# Reading a nanobody interface on a plasmid stabilization protein

The starting design is a 112-residue nanobody (VHH), modelled against the helices and a short strand of a plasmid stabilization protein from Gammaproteobacteria.

Target sequence: MQIEWLGKALNNLEEEISYIANDDPETARVVLQRIHDSLVLLRDNPALGQPGRIHGTRELIVPNTRYLIPYRVKPQIQQIQILRLFHTSRKLPKRW

Starting design: EVQLVESGGGLVQAGGSLRLSCVASGINFSRYLNAWYRQPPGNERDWVATIFLSSPLEADSVKGRFTVSRDNAKNTLYLQMNSLEPEDTATYYCWDGDNNIWGQGTLVTVSS

Folding the sequences together gives this model.
Amino acid sequence: MQIEWLGKALNNLEEEISYIANDDPETARVVLQRIHDSLVLLRDNPALGQPGRIHGTRELIVPNTRYLIPYRVKPQIQQIQILRLFHTSRKLPKRW
Amino acid sequence: EVQLVESGGGLVQAGGSLRLSCVASGINFSRYLNAWYRQPPGNERDWVATIFLSSPLEADSVKGRFTVSRDNAKNTLYLQMNSLEPEDTATYYCWDGDNNIWGQGTLVTVSS
């Protein structure tokens, strides 16, 4: 299956990585690599995450980070849609 | 065969510029994670720059001087290197994070 980053998820990623990189580009690189490695696993196993808070979604916890990735599997078009990137120390919205 | 081929290296005077290219064959670059690393003579391989989707990220040692970019239509990763210094002398390696594939490297020598 192919990973597709939706617009809001792209914005989340850019904001988080820019925030980290302002202080430490090496840490930003490591976080990006951890996010990427988790998505490689997800591509091979779409059920890797747990059932999400919003119906029809699943949530992937990125190991050794504080990030949570809500996603949706669209088997008919062979896509896994990345819906958001959340930092787990923040209050997560009930709808997004 | 799947491979990454770097080009554009060579001998350049301090203060000069070079543009490195990395062309993928046998696969397409993903639009996710690609990077440049470099290995100075007798030293470990160091991170230079990363591009994730359309977002570039450069190491502090090259920030403001080097720019990473990717052209998906040409299946090519670029590194624009400006204001080169002798300390930038290294073999530069292209990396595709999605497949964990490395190029064979291109040598950049910066002389005084």

All structures and binding effects here come from computational prediction, not laboratory measurement. Numbering runs sequentially along each chain, without an antibody scheme.

In the binder's CDR2 loop, F52 rests against target W5, L13, L32 and H36, L53 against target W5, and L57 against target P25, A28 and R29. In CDR1, R31 forms a salt bridge with target E4, and L33 meets target Q33 and H36. In CDR3, D98 hydrogen-bonds to target H36. Framework W47 and D60 lie around target P25.

Each mutant is compared with the baseline, the best design so far, which only a better mutant replaces.

## L57→R/D98→T

Is L57→R/D98→T predicted to bind worse than the baseline?

Result: Yes, far worse, with no reliable placement on the target. Arginine puts charge where leucine lay against target P25, A28 and R29, while threonine replaces the hydrogen-bond partner of target H36. Either change could be responsible.

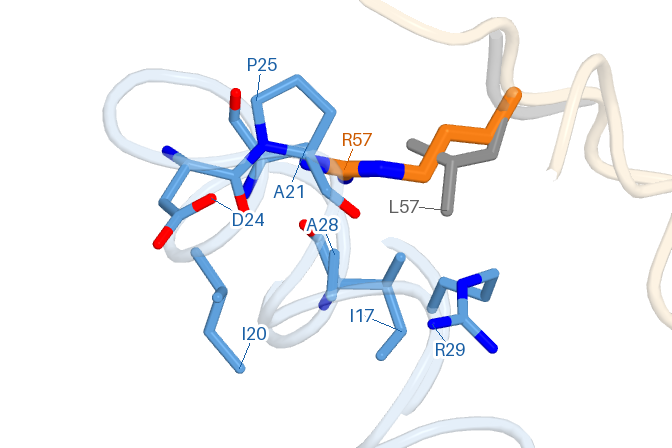
L57→R overlaid on the baseline pose near target P25, A28 and R29, with the old side chain gray, the new orange and target residues blue. The close-ups each come from a single predicted structure, whose polar contacts are dashed; a bond that most other predictions lack is treated as absent in the text.

## S55→G

Would S55→G hurt the binder's modelled grip?

Result: Yes, severely. This CDR2 serine only grazes target E14, yet the mutant has no convincing pose. So light a contact explains little; glycine may make the loop too flexible.

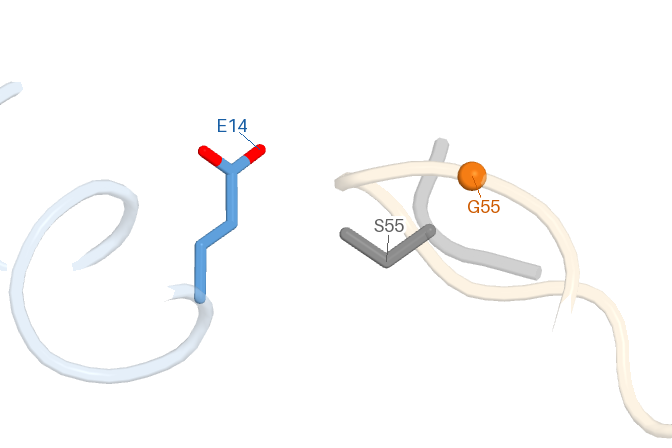
S55→G on the baseline pose, beside target E14.

## L57→E

Is L57→E a good or bad idea for binding?

Result: Bad; predicted binding drops sharply, and the docking becomes uncertain. A carboxylate probably suits the nonpolar surfaces of target P25 and A28 much less than leucine does.

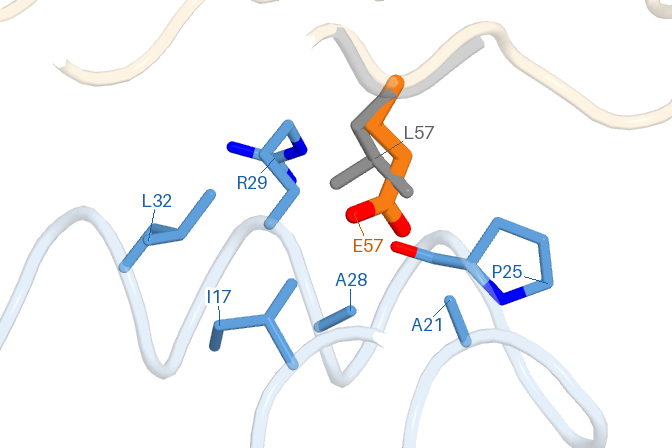
L57→E on the baseline pose, near target P25, A28 and R29.

## R31→G/Y32→S

Is it true that R31→G/Y32→S would leave binding unaffected?

Result: No, predicted binding falls steeply, and no dependable pose emerges. Glycine removes the salt bridge to target E4, while serine replaces a CDR1 ring with no consistent target contact. This mutant cannot separate their effects.

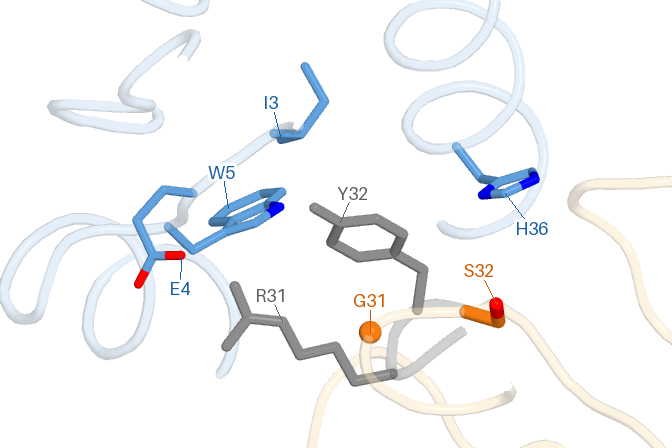
R31→G/Y32→S on the baseline pose, near target I3, E4 and W5.

## Y32→N

Is Y32→N expected to bind worse than the baseline?

Result: Yes, much worse, and its placement is unclear. Contacts do not explain this, since the tyrosine has no lasting one with the target. Its ring may help shape CDR1.

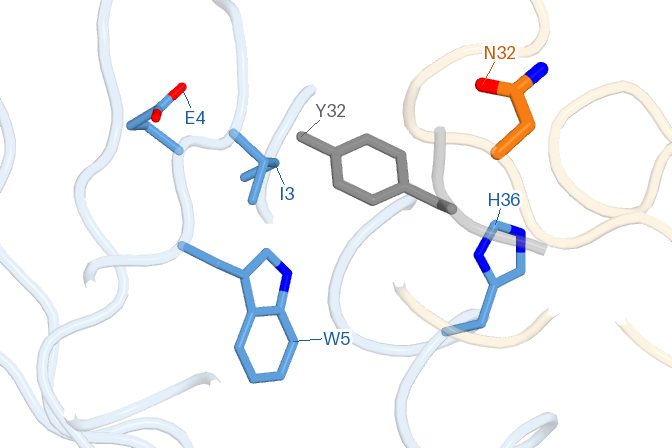
Y32→N on the baseline pose, near target I3, W5 and H36.

## G97→E

Would G97→E hurt the binder's hold?

Result: Yes, predicted binding weakens greatly, leaving no trustworthy pose. This CDR3 glycine just brushes target H36. Glutamate may be too long for the space, or be repelled by nearby target D37.

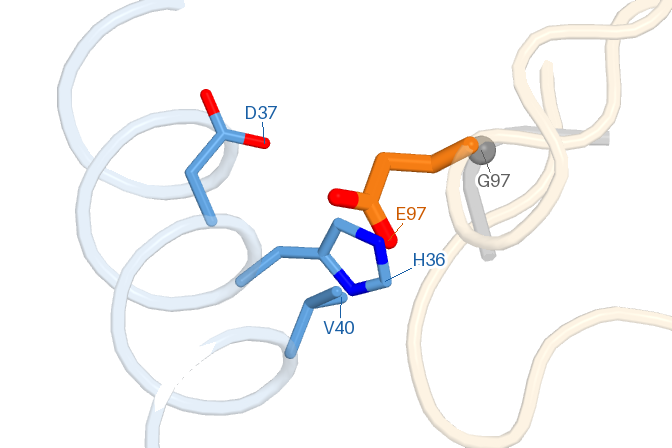
G97→E on the baseline pose, near target H36, D37 and V40.

## L57→A

L57→A: good idea or bad for binding?

Result: Bad; predicted binding drops. The binder adopts a different pose, with alanine against target N22 instead of P25, A28 and R29. Being nonpolar seems insufficient without leucine's reach.

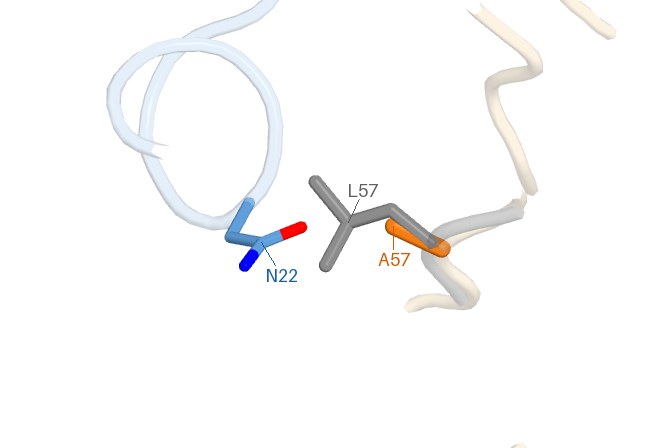
L57→A beside target N22, with the old binder overlaid on the new pose.

## T50→S

Is it true that T50→S would make no difference to binding?

Result: No, computed binding is far poorer, and the pose is unresolved. This CDR2 threonine only skims target R29 and L32, so its methyl group may matter more for supporting the loop.

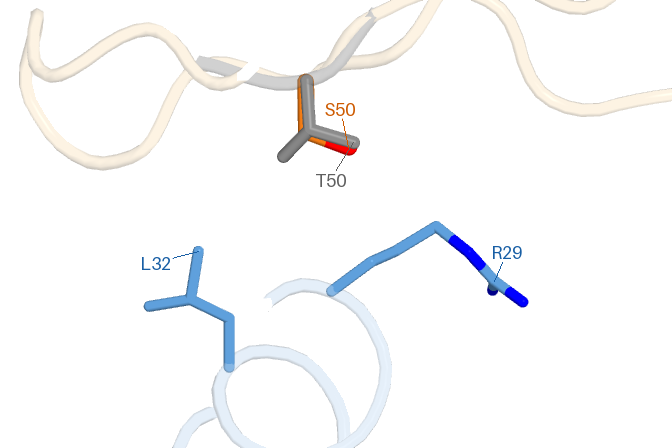
T50→S on the baseline pose, near target R29 and L32.

## L57→K

Is L57→K a weaker predicted binder than the baseline?

Result: Yes, far weaker, with no credible docking. Both charges have now fared badly here, suggesting that the patch around target P25 and A28 prefers hydrophobic bulk.

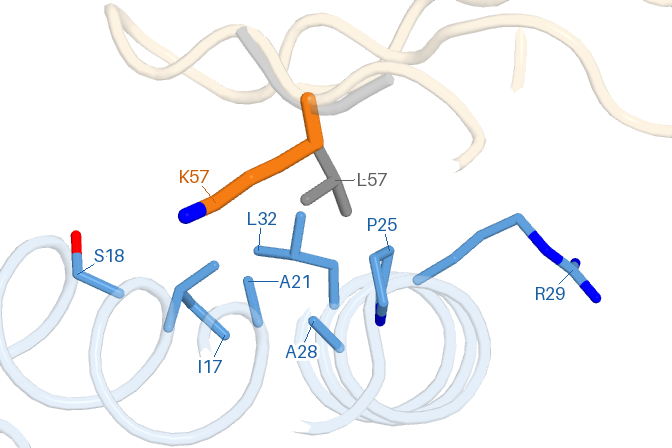
L57→K on the baseline pose, near target P25, A28 and R29.

## Y32→Q

Would Y32→Q loosen the modelled grip?

Result: Yes, greatly, and the placement is again uncertain. Glutamine is longer than asparagine but no substitute for tyrosine either, which fits a structural role for the ring.

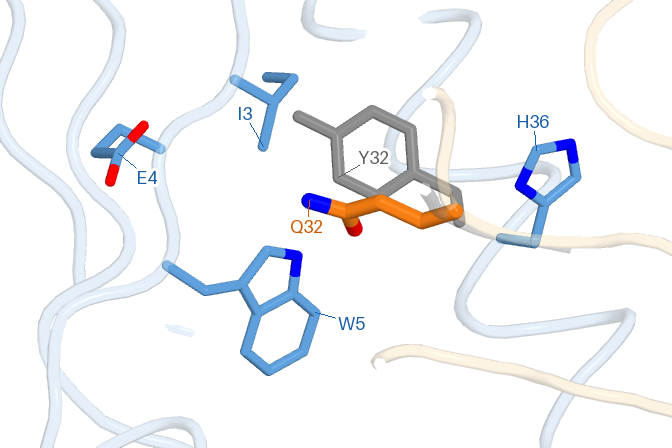
Y32→Q on the baseline pose, near target I3, W5 and H36.

## S55→I

Is S55→I a good or bad idea for binding?

Result: Good; predicted affinity rises greatly. Where serine hardly reached target E14, isoleucine lies against both L13 and E14. It probably buries nonpolar surface on that helix, including the carbon stem of the glutamate. This mutant becomes the baseline.

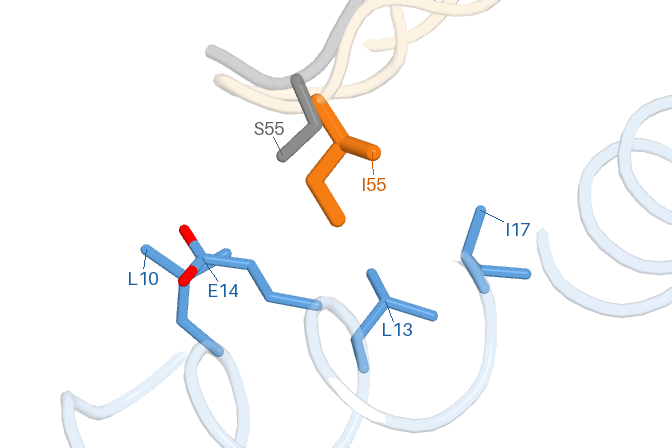
S55→I near target L10, L13, E14 and I17.

## G97→S

Is it true that G97→S would leave binding unaffected?

Result: No, predicted binding rises. Serine turns a glancing contact into hydrogen bonds with target Q33 and H36; a small hydroxyl apparently fits where glutamate does not. Binder D98 trades its bond to target H36 for a salt bridge with R43, and binder L33 gains packing against target L32 and Q33. Binder Y32 loses a hydrogen bond that it makes to the backbone of target I3 in the S55→I design. G97→S joins the baseline.

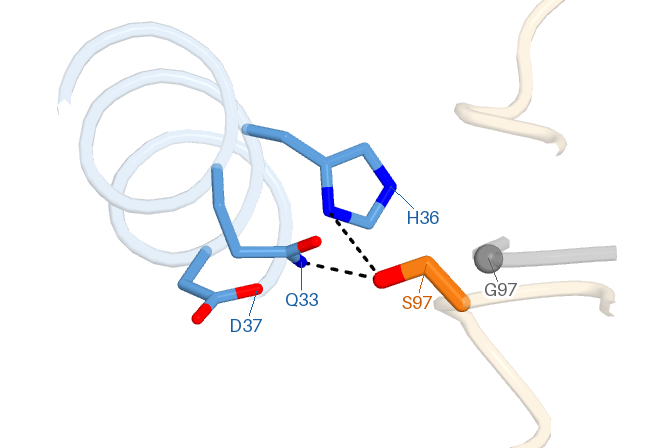
G97→S near target Q33, H36 and D37.

## F52→H

Is F52→H predicted to bind worse than the baseline?

Result: Yes, far worse, with no reliable pose. Phenylalanine sits among target W5, L13, L32 and H36. Histidine keeps a ring, but is probably too small and polar for this largely hydrophobic site.

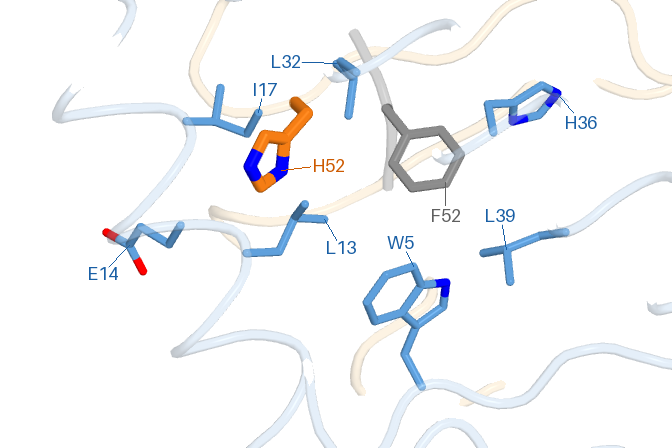
F52→H among target W5, L13, L32 and H36.

## R31→T/I55→R

Would R31→T/I55→R hurt the binder's grip?

Result: Yes, predicted binding weakens sharply. Threonine loses arginine's contacts with target Q2, I3 and E4. Binder position 55 leaves target L13, E14 and I17 to touch S18 and hydrogen-bond to N22. The pose shifts, and binder L33 and F52 both lose target H36. Neither change can be blamed alone.

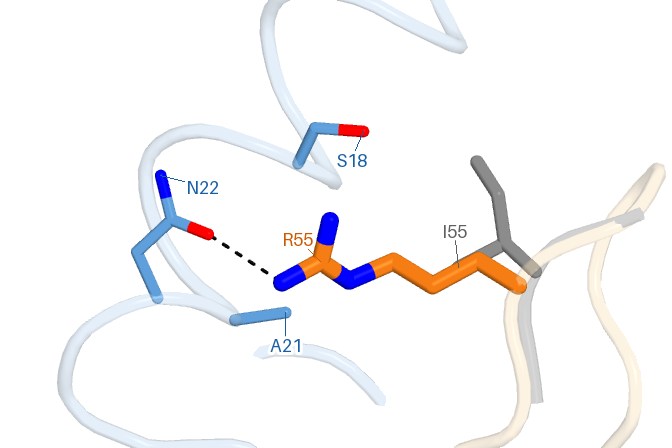
I55→R near target S18, A21 and N22, with the old binder overlaid on the new pose.

## T50→I

T50→I: good idea or bad for binding?

Result: Bad; predicted binding drops. Isoleucine makes fuller contact with target R29 and L32, and binder W47 gains a hydrogen bond to target E26, so contacts do not explain the loss. With serine also worse, the position may need both threonine's hydroxyl and its branched shape.

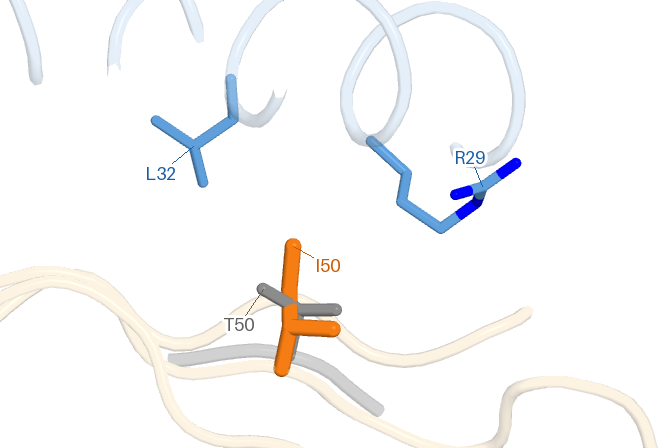
T50→I beside target R29 and L32.

## F52→V

Is it true that F52→V would leave binding as it is?

Result: No, computed binding falls steeply, and the docking is doubtful. Valine is hydrophobic but probably too short to span target W5, L13, L32 and H36 as phenylalanine does.

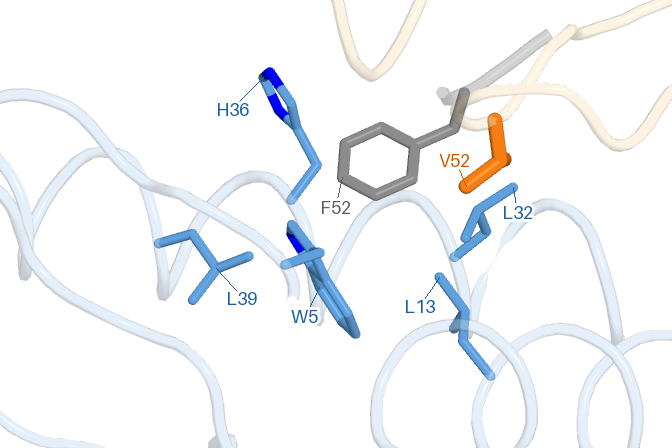
F52→V on the baseline pose, among target W5, L13, L32 and H36.

## F52→G/I55→L

Is F52→G/I55→L expected to bind worse than the baseline?

Result: Yes, much worse, with no convincing placement. Glycine removes the central ring, while leucine reshapes the side chain facing target L13, E14 and I17. Earlier mutants make the missing ring a suspect, but leucine's effect is not isolated.

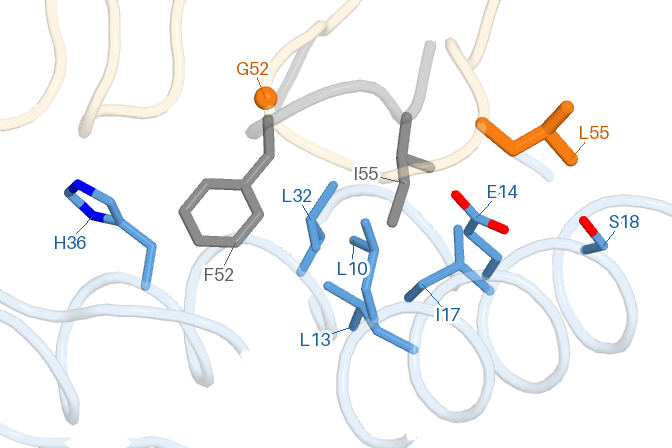
F52→G/I55→L on the baseline pose, near target L13, E14, I17 and L32.

## P56→K/E58→Y

Would P56→K/E58→Y hurt the modelled grip?

Result: No, it improves it. Before and after, binder position 56 has no consistent target contact and 58 only grazes target P25. Between them, however, binder L57 gains contact with target L32, so the pair may act by adjusting CDR2. Their separate effects are unknown, and both join the baseline.

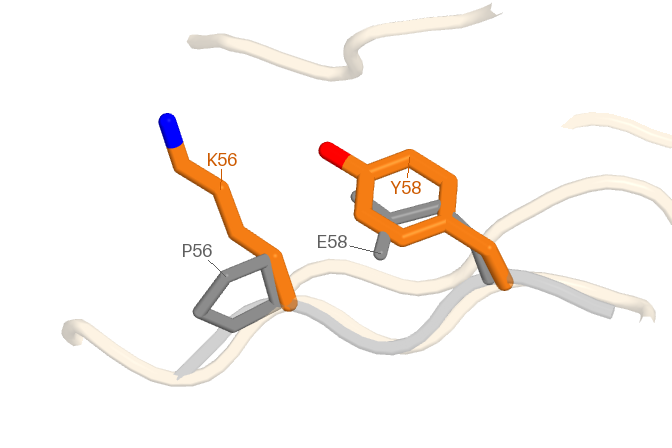
P56→K/E58→Y, with no target residue close enough to draw.

## L33→I

Is L33→I a good or bad idea for binding?

Result: Neither, really; predicted binding holds about steady. Isoleucine meets target L32, Q33 and H36, as leucine does. Binder L57 loses its contact with target L32, and binder W95 and S97 lose their interactions with target Q33, at no clear cost. The baseline keeps leucine.

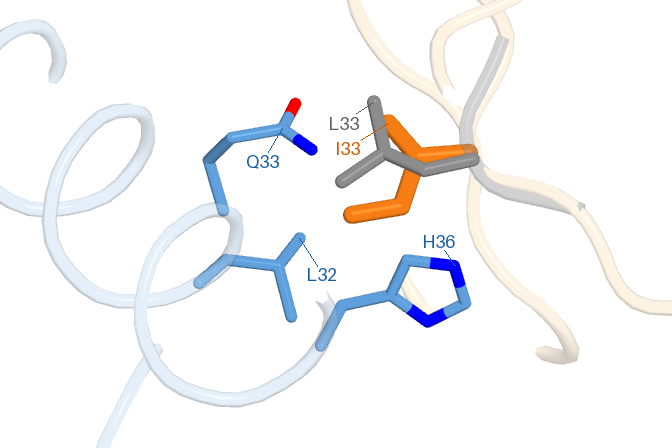
L33→I near target L32, Q33 and H36.

## The final design and what the target wants

The best design carries S55→I/P56→K/E58→Y/G97→S. It is predicted to bind far better than the start, with a confidently modelled interface.

Final sequence: EVQLVESGGGLVQAGGSLRLSCVASGINFSRYLNAWYRQPPGNERDWVATIFLSIKLYADSVKGRFTVSRDNAKNTLYLQMNSLEPEDTATYYCWDSDNNIWGQGTLVTVSS

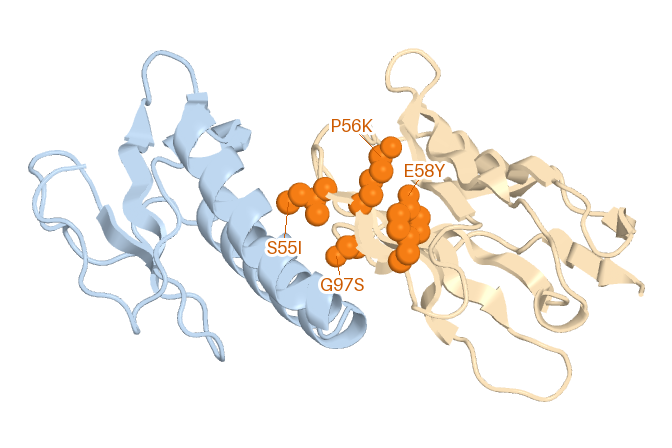
The final complex, with the target pale blue, the binder pale orange and side chains that differ from the start as orange spheres.

The predictions favor a hydrophobic CDR2 face against target W5, L13, I17, A28 and L32. On the binder, that means a large nonpolar ring at 52 and bulky aliphatic side chains at 55 and 57. Beside them, position 33 accepts leucine or isoleucine.

Around this core, they favor a small hydrogen-bonding serine at binder 97, facing target Q33. The best model also pairs binder R31 with target E4 and binder D98 with target R43, although neither binder residue is changed alone.

Binder residues with little direct contact matter too: the predictions favor keeping Y32 and T50, and taking K56 and Y58 together. They disfavor charge or a short side chain at 57, smaller residues at 52, glycine at 55 and glutamate at 97.